# Redesigning a nanobody against an MBL fold metallo-hydrolase

A histidine stood out among the leucines and charged side chains of a mostly helical patch on the target, an MBL fold metallo-hydrolase. A 112-residue nanobody was modelled against this patch, and a script tried replacements one by one, each on the best design so far. Every structure and effect reported here was computed, not measured.

Target sequence: MKPKIEEIDFGKVVINGENYRDKDLIVYWDGTIETREKSHTFSEKDFKSILKKKPETVIISTGFYDCVKVDNMIDVLGRLHKVKVIKSRTQEACKTFNELEGKIAIFIHPTC

Starting nanobody: EVQLVESGGGLVQAGGSLRLSCVASGIDIADSTMAWYRQPPGNERDWVATILEGVAEYADSVKGRFTVSRDNAKNTLYLQMNSLEPEDTATYYCWDFDNDIWGQGTLVTVSS

Computed backbone of the complex, before any changes:
């Protein structure tokens, strides 16, 4: 069952009643939640890992202040693998994740 | 041992043509997302073209002049470069996205 992002504030994400502080998250439609140390980079390797679960849509949050660098190659890879890529700031990205249906994965950068 | 080896670079006059080859060994690239990148002298590495299952995408600067293709029987990726310009001078690299492997590069110099 696709989890709902219950709260998103600077540095804080609440999913399934659990608090995640100052970490990047990857949340999948099947309930899988992965964490990583926060970084201002979303790389082709990060995207490749998400593609292995065969999502229909990948939402990439760019942070509260747009600090995450997302290479143009990500858009090319999305088109070639027939995966819709949505990039937006973190609060909007989390809202989009909660609203969309289907095989949706989201990368959450909850700080800048 | 797994490697990608580029060849076919050299010195060519503006308006000329070159065909680059990228031979894979130790892996099968038939179903991989494959790309060409180039690094102009003193600059960062730029995306040139990507191919998956016969579908290709190109950077705007090379559209209509460059063609990426592959020969699965020879486990080889090609880049046909026509109407070369001095701005195309760079070291050209082959990249296997799925396996995250880069070649060592082949130098192309376009003189006026």
């Amino acid at each position: 069952m696709k989890p709902k992002i219950e709260e998103i504030d600077f540095g804080k994400v609440v999913i399934n009643g659990e608090n995640y502080r100052d970490k990047d998250l990857i949340v999948y439609w099947d309930g899988t939640i992965e964490t990583r140390e926060k970084s201002h980079t979303f790389s082709e390797k990060d995207f490749k890992s998400i593609l292995k679960k065969k999502p229909e849509t990948v939402i990439i949050s760019t942070g509260f202040y747009d600090c995450v660098k997302v290479d143009n190659m990500i858009d090319v890879l999305g088109r070639l693998h027939k995966v819709k890529v949505i990039k937006s700031r973190t609060q909007e990205a989390c809202k989009t994740f909660n609203e969309l249906e289907g095989k949706i994965a989201i990368f959450i950068h909850p700080t800048c | 041992e797994v490697q990608l080896v580029e060849s076919g670079g050299g010195l060519v006059q503006a308006g000329g043509s070159l065909r680059l080859s990228c031979v894979a060994s130790g892996i099968d690239i038939a179903d991989s997302t494959m790309a060409w990148y180039r690094q102009p002298p003193g600059n960062e590495r730029d995306w040139v073209a990507t191919i998956l299952e016969g579908v290709a995408e190109y950077a705007d600067s090379v559209k209509g002049r460059f063609t990426v293709s592959r020969d699965n029987a020879k486990n080889t990726l090609y880049l046909q470069m026509n109407s070369l310009e001095p701005e195309d001078t760079a070291t050209y690299y082959c990249w296997d996205f799925d396996n995250d492997i880069w070649g060592q590069g082949t130098l192309v110099t376009v003189s006026s």

Numbering runs sequentially along each chain rather than by an antibody scheme. The target's histidine, H81, was approached at the start by all three of the nanobody's CDR loops, through T33, L52 and F97. Nearby, framework residues Y37 and W47 rested on target M73.

1. L52M changed a CDR2 leucine that lay against target L80 and H81. For this variant, binding at the interface was predicted to be far worse, and the leucine stayed. The nanobody could no longer be placed with confidence, so there were no new contacts to inspect. Methionine is also hydrophobic, which suggests that a greasy side chain alone was not enough here.

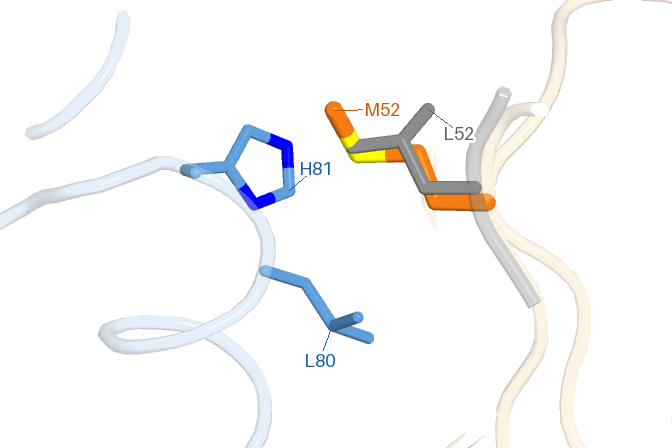
L52M beside target L80 and H81, with the old side chain in gray, the new one in orange and target residues in blue. These views use one predicted model apiece and draw its polar contacts as dashes; some don't hold up in repeat predictions, and the text doesn't count them.

2. W95I put isoleucine in place of a CDR3 tryptophan that leaned on target E44. The variant showed greatly reduced predicted binding and was dropped. No reliable arrangement of the complex emerged, leaving it open whether the cause was the missing ring or the branched side chain that replaced it.

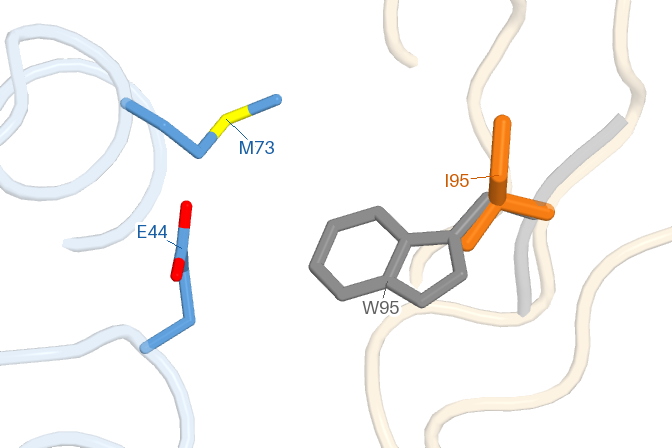
W95I, laid onto the earlier design's pose, with target E44 and M73.

3. L52R returned to the leucine that touched target L80 and H81. Relative to the starting design, it strengthened the predicted association and was carried forward. The arginine lay against the same two residues. Its long carbon stem probably did the leucine's job, while its charged tip may have suited a spot near water and the polar histidine.

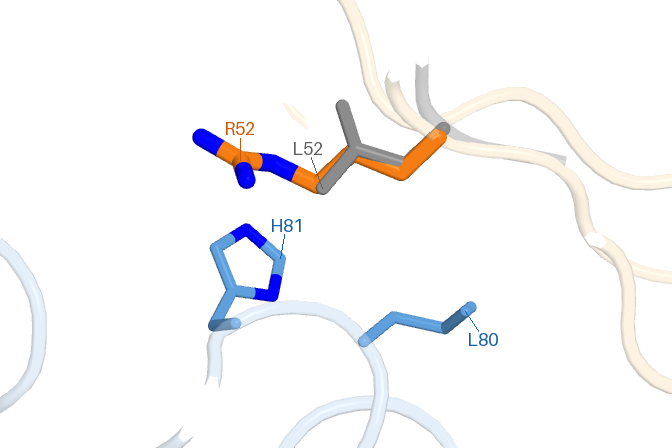
L52R with target L80 and H81.

4. V55D put an acid in place of a CDR2 valine that rested on target L80. Swapped into the best design so far, it boosted predicted binding and was kept alongside L52R. The aspartate formed a salt bridge with K82, in a loop of the target. That charge pair apparently outweighed the loss of both the valine's packing and the contact between nanobody T50 and target V76.

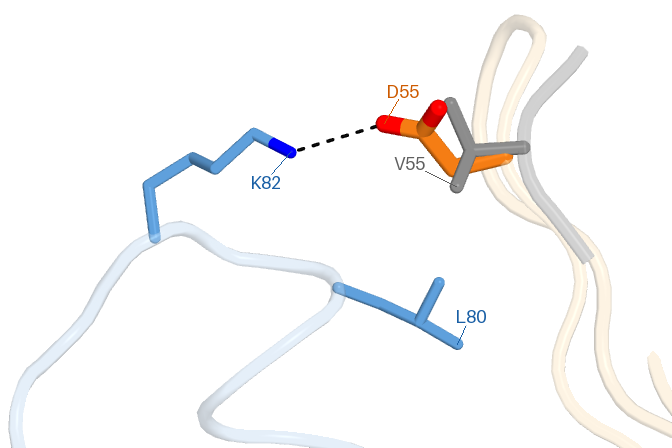
V55D with target L80 and K82.

5. T33F enlarged the CDR1 threonine that sat against target H81 and hydrogen-bonded to it. For this variant, the interface was predicted to hold far less well, and the threonine stayed. The model found no convincing way to dock the nanobody. Phenylalanine has no hydroxyl to make that bond, and its ring was probably too large for the space.

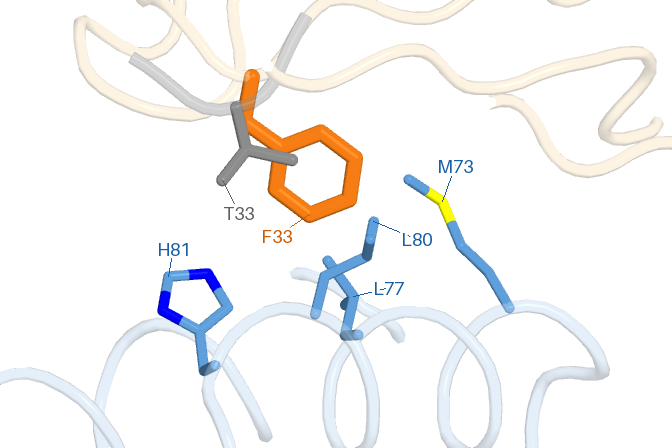
T33F with target M73, L77, L80 and H81.

6. F97L altered the CDR3 phenylalanine that touched target E44, K48, L51, L77 and H81 and made a backbone hydrogen bond to K48. The variant showed sharply reduced binding in the prediction and was discarded. Leucine kept the backbone bond but packed only against target M73 and L77, and nanobody T33 lost its hydrogen bond to the histidine. The broad ring seems to have spanned a surface that leucine could not cover.

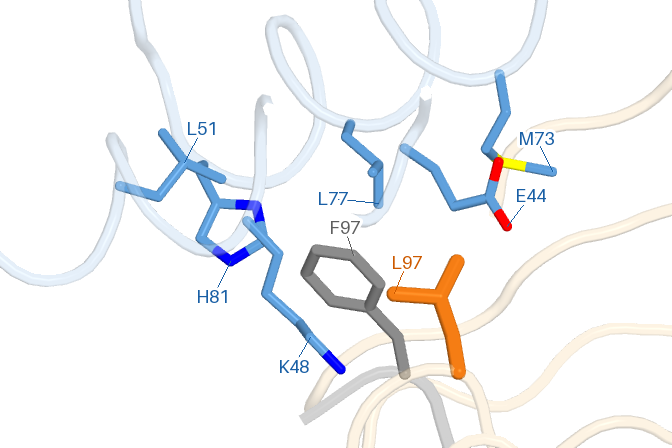
F97L with target E44, K48, L51, M73, L77 and H81.

7. R52N shortened the nanobody arginine, which by now hydrogen-bonded to the backbone of target L80 as well as lying against L80 and H81. Relative to the best design so far, it weakened the modelled association and was not kept. Asparagine preserved the hydrogen bond but lost the packing, and nanobody F97 slipped off target H81. The bond alone apparently could not stand in for a longer side chain.

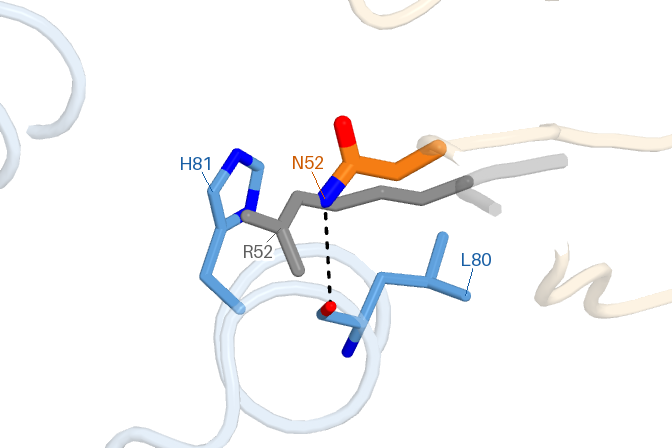
R52N with target L80 and H81.

8. D55Y replaced the CDR2 aspartate that paired with target K82. The change impaired predicted binding, so the aspartate remained. Tyrosine only grazed target L80 and K82, and most likely gave up the salt bridge without burying enough of its ring to compensate.

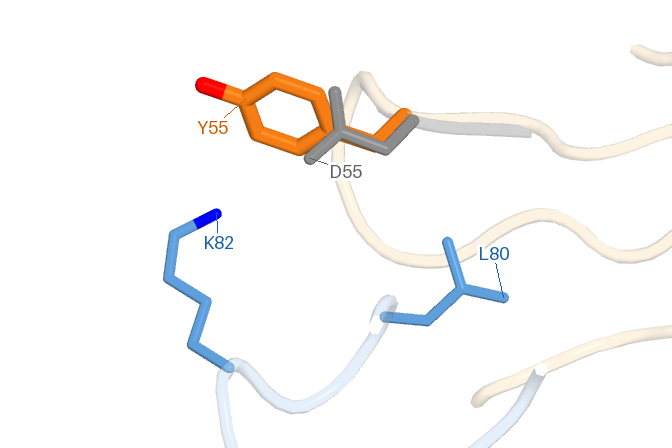
D55Y with target L80 and K82.

9. F97T placed a small polar residue where the CDR3 ring met target E44, K48, L51, L77 and H81. For this variant, computed binding was far worse, and the phenylalanine stayed. No dependable complex was predicted. Threonine offers even less nonpolar surface than leucine, so it probably left the target's L51 and L77 poorly covered.

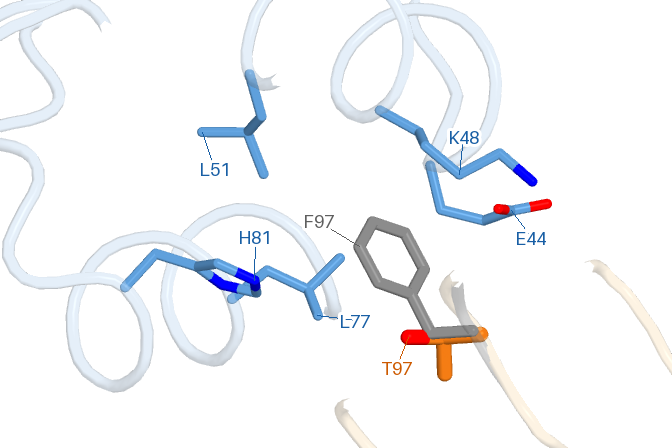
F97T, laid onto the earlier design's pose, with target E44, K48, L51, L77 and H81.

10. F97A cut the same side chain, which reached from target E44 across to H81, down to a methyl group. The variant showed much reduced predicted binding and was set aside. Its position on the target was again uncertain. Alanine has the same backbone groups available for hydrogen bonding, so the result pointed to the ring as the important part.

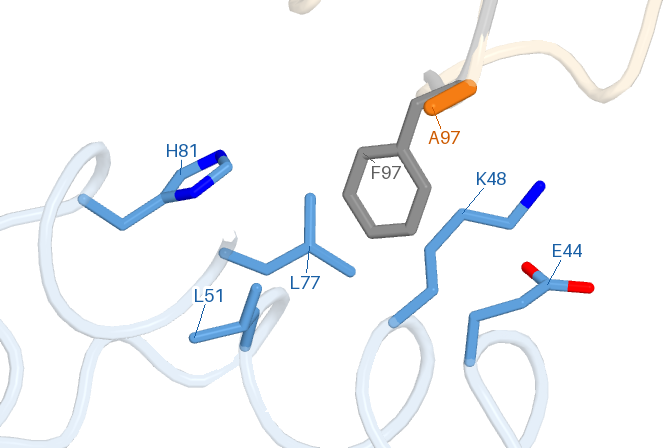
F97A, laid onto the earlier design's pose, with target E44, K48, L51, L77 and H81.

11. E57D trimmed one carbon from a CDR2 glutamate that lay along target V76, R79 and L80 and formed a salt bridge with R79. Relative to the best design so far, it greatly weakened the predicted association and was dropped. Aspartate kept the salt bridge and the V76 contact, and nanobody T50 regained its own contact with V76, but position 57 no longer packed against R79 or L80. The glutamate's length therefore seemed to matter beyond its charge.

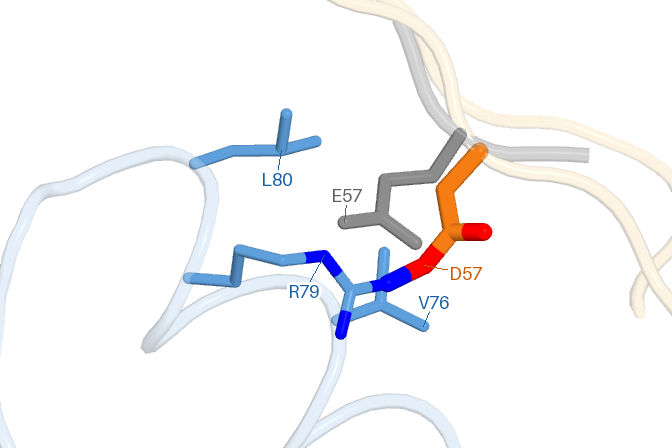
E57D with target V76, R79 and L80.

12. R52Y put an aromatic ring in place of the arginine that covered target L80 and H81 and bonded to the L80 backbone. The change left predicted binding about the same, and arginine was retained. Tyrosine packed against both residues without the hydrogen bond. Nanobody T33 and F97 lost their packing on target H81, as did E57 on target R79. The ring may have compensated, though the contacts did not clearly explain the tie.

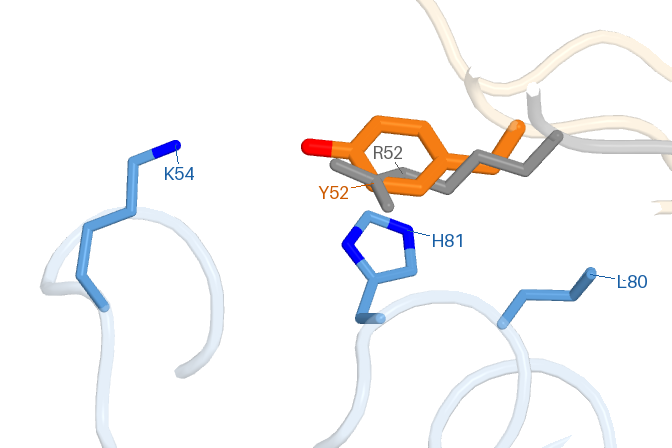
R52Y with target K54, L80 and H81.

13. T50N changed a CDR2 threonine that sat against target L80. For this variant, the interface was expected to bind far worse, and the threonine stayed. The prediction gave no trustworthy placement. Asparagine lacks threonine's methyl group, and its polar amide was plausibly a poor neighbour for the target's leucine.

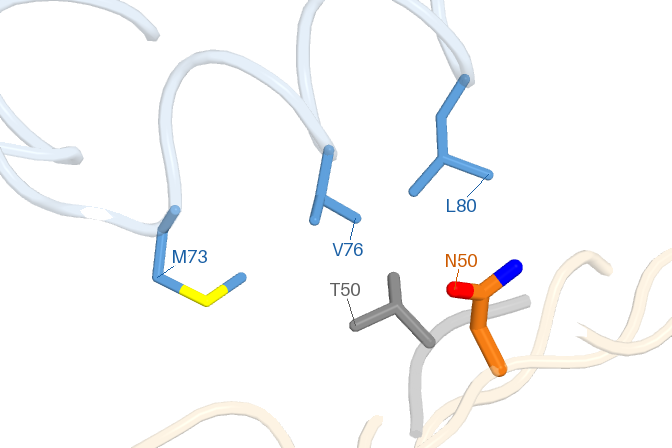
T50N with target M73, V76 and L80.

14. W95N put a small amide in place of the CDR3 tryptophan that leaned on target E44. The variant showed improved predicted binding and was carried forward with L52R/V55D. Asparagine made no lasting contact with the target. Nanobody F97 also left target E44, D98 lost its backbone hydrogen bond to target K48, and D100 lost its salt bridge to target K45, pairing with K48 instead. These contacts did not readily explain the gain. Since isoleucine had fared so badly here, removing bulk was not sufficient; perhaps asparagine let the loop settle differently.

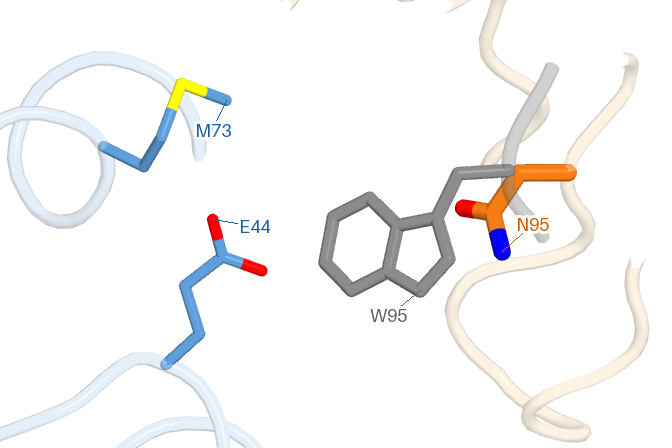
W95N with target E44 and M73.

15. A56L enlarged a CDR2 alanine that only brushed target L80. Relative to the best design so far, it weakened the computed association and was not kept. Leucine made the same marginal contact, so the extra bulk bought no packing. The contacts gave no clear reason for the decline.

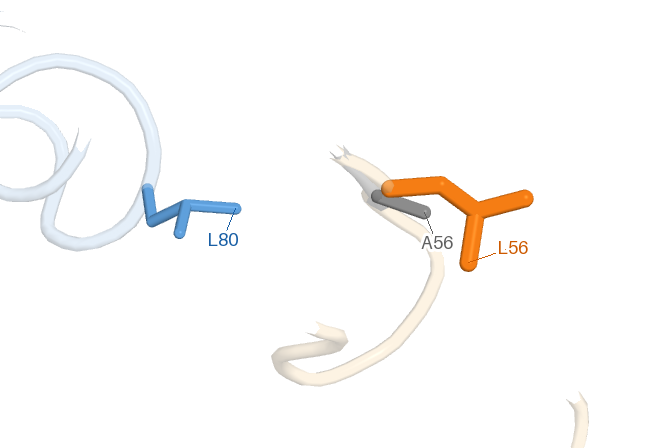
A56L with target L80.

16. A56V placed valine at the same spot, where alanine skimmed target L80. Swapped into the best design so far, it did not appreciably alter predicted binding, and the alanine stayed. Valine also hardly reached L80, suggesting that this position had little hydrophobic contact to offer.

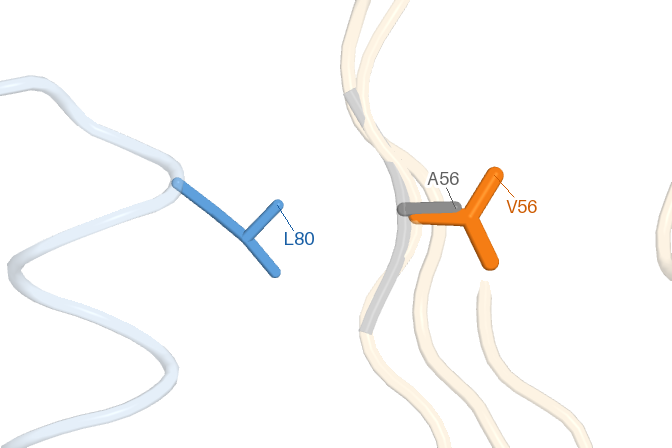
A56V with target L80.

17. G54T added a side chain to a CDR2 glycine that had no persistent contact with the target. For this variant, modelled binding was about the same, and the glycine was retained. Threonine did not engage the target either, and the loop apparently tolerated it without benefit.

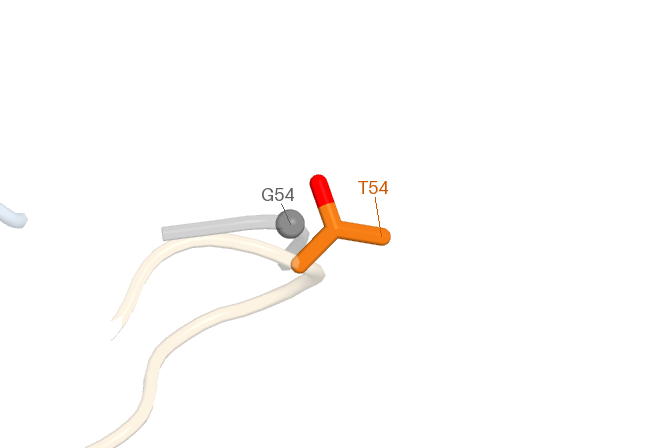
G54T, with no target residue close enough to be drawn.

18. T33Y put tyrosine in place of the CDR1 threonine that touched and hydrogen-bonded to target H81. The variant showed far weaker predicted binding and was discarded. As with phenylalanine, the model could not settle on a complex. Tyrosine does have a hydroxyl, but at the far end of a large ring it probably could not take over the threonine's bond.

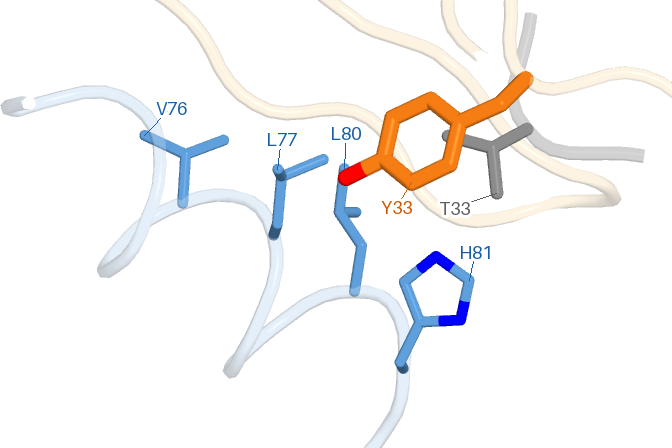
T33Y with target V76, L77, L80 and H81.

19. R52E reversed the charge of the nanobody arginine, which lay against target L80 and H81 and now hydrogen-bonded to both the L80 backbone and H81. The change severely impaired predicted binding, and arginine stayed. No credible docking remained. A glutamate carboxylate cannot donate a hydrogen bond to a backbone carbonyl, and it may also have been repelled by the nanobody's own D55 and E57.

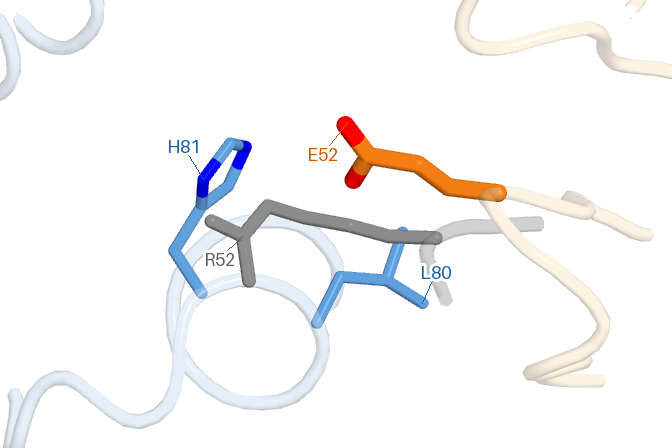
R52E with target L80 and H81.

The best design overall was L52R/V55D/W95N. It was predicted to bind far better than the starting nanobody, and its interface was modelled with confidence.

Final nanobody: EVQLVESGGGLVQAGGSLRLSCVASGIDIADSTMAWYRQPPGNERDWVATIREGDAEYADSVKGRFTVSRDNAKNTLYLQMNSLEPEDTATYYCNDFDNDIWGQGTLVTVSS

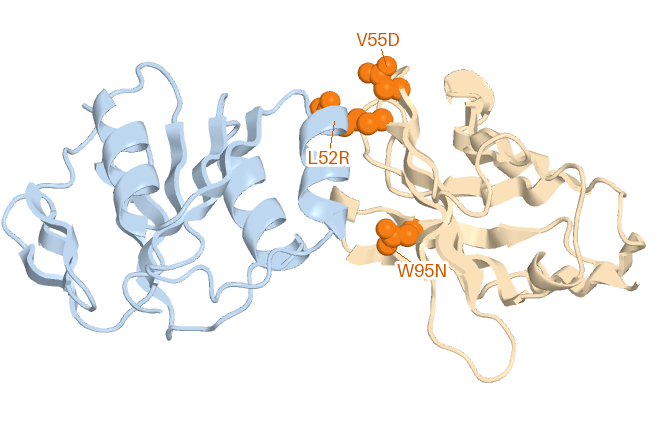
The whole final complex, with the target in pale blue, the nanobody in pale orange and the side chains that differ from the start as orange spheres.

Against this target, the predictions favored close-fitting cover for the hydrophobic helical surface, with charge pairs around it. Nanobody position 97 needed its phenylalanine, which ended up against target K48, L51 and L77. Threonine suited position 33, where it hydrogen-bonded to target H81, and position 50, where it touched target L80. Framework W47 covered target M73 and V76, though it was never varied.

At nanobody position 52, the predictions preferred a large side chain able to lie along target L80 and H81 and tipped with a hydrogen bond donor: arginine, with tyrosine about equal. Acids on the nanobody answered the target's basic residues, D55 with K82, E57 with R79 and the untested D100 with K48. Position 57 needed the full reach of glutamate. Asparagine was favored at position 95, probably for an indirect reason.

The replacements to avoid, by these predictions, were smaller residues at 97, aromatic rings at 33, asparagine at 50, aspartate at 57, tyrosine at 55, isoleucine at 95, and methionine, asparagine or glutamate at 52. Added bulk at nanobody positions 54 and 56, on the fringe of the interface, brought no predicted gain.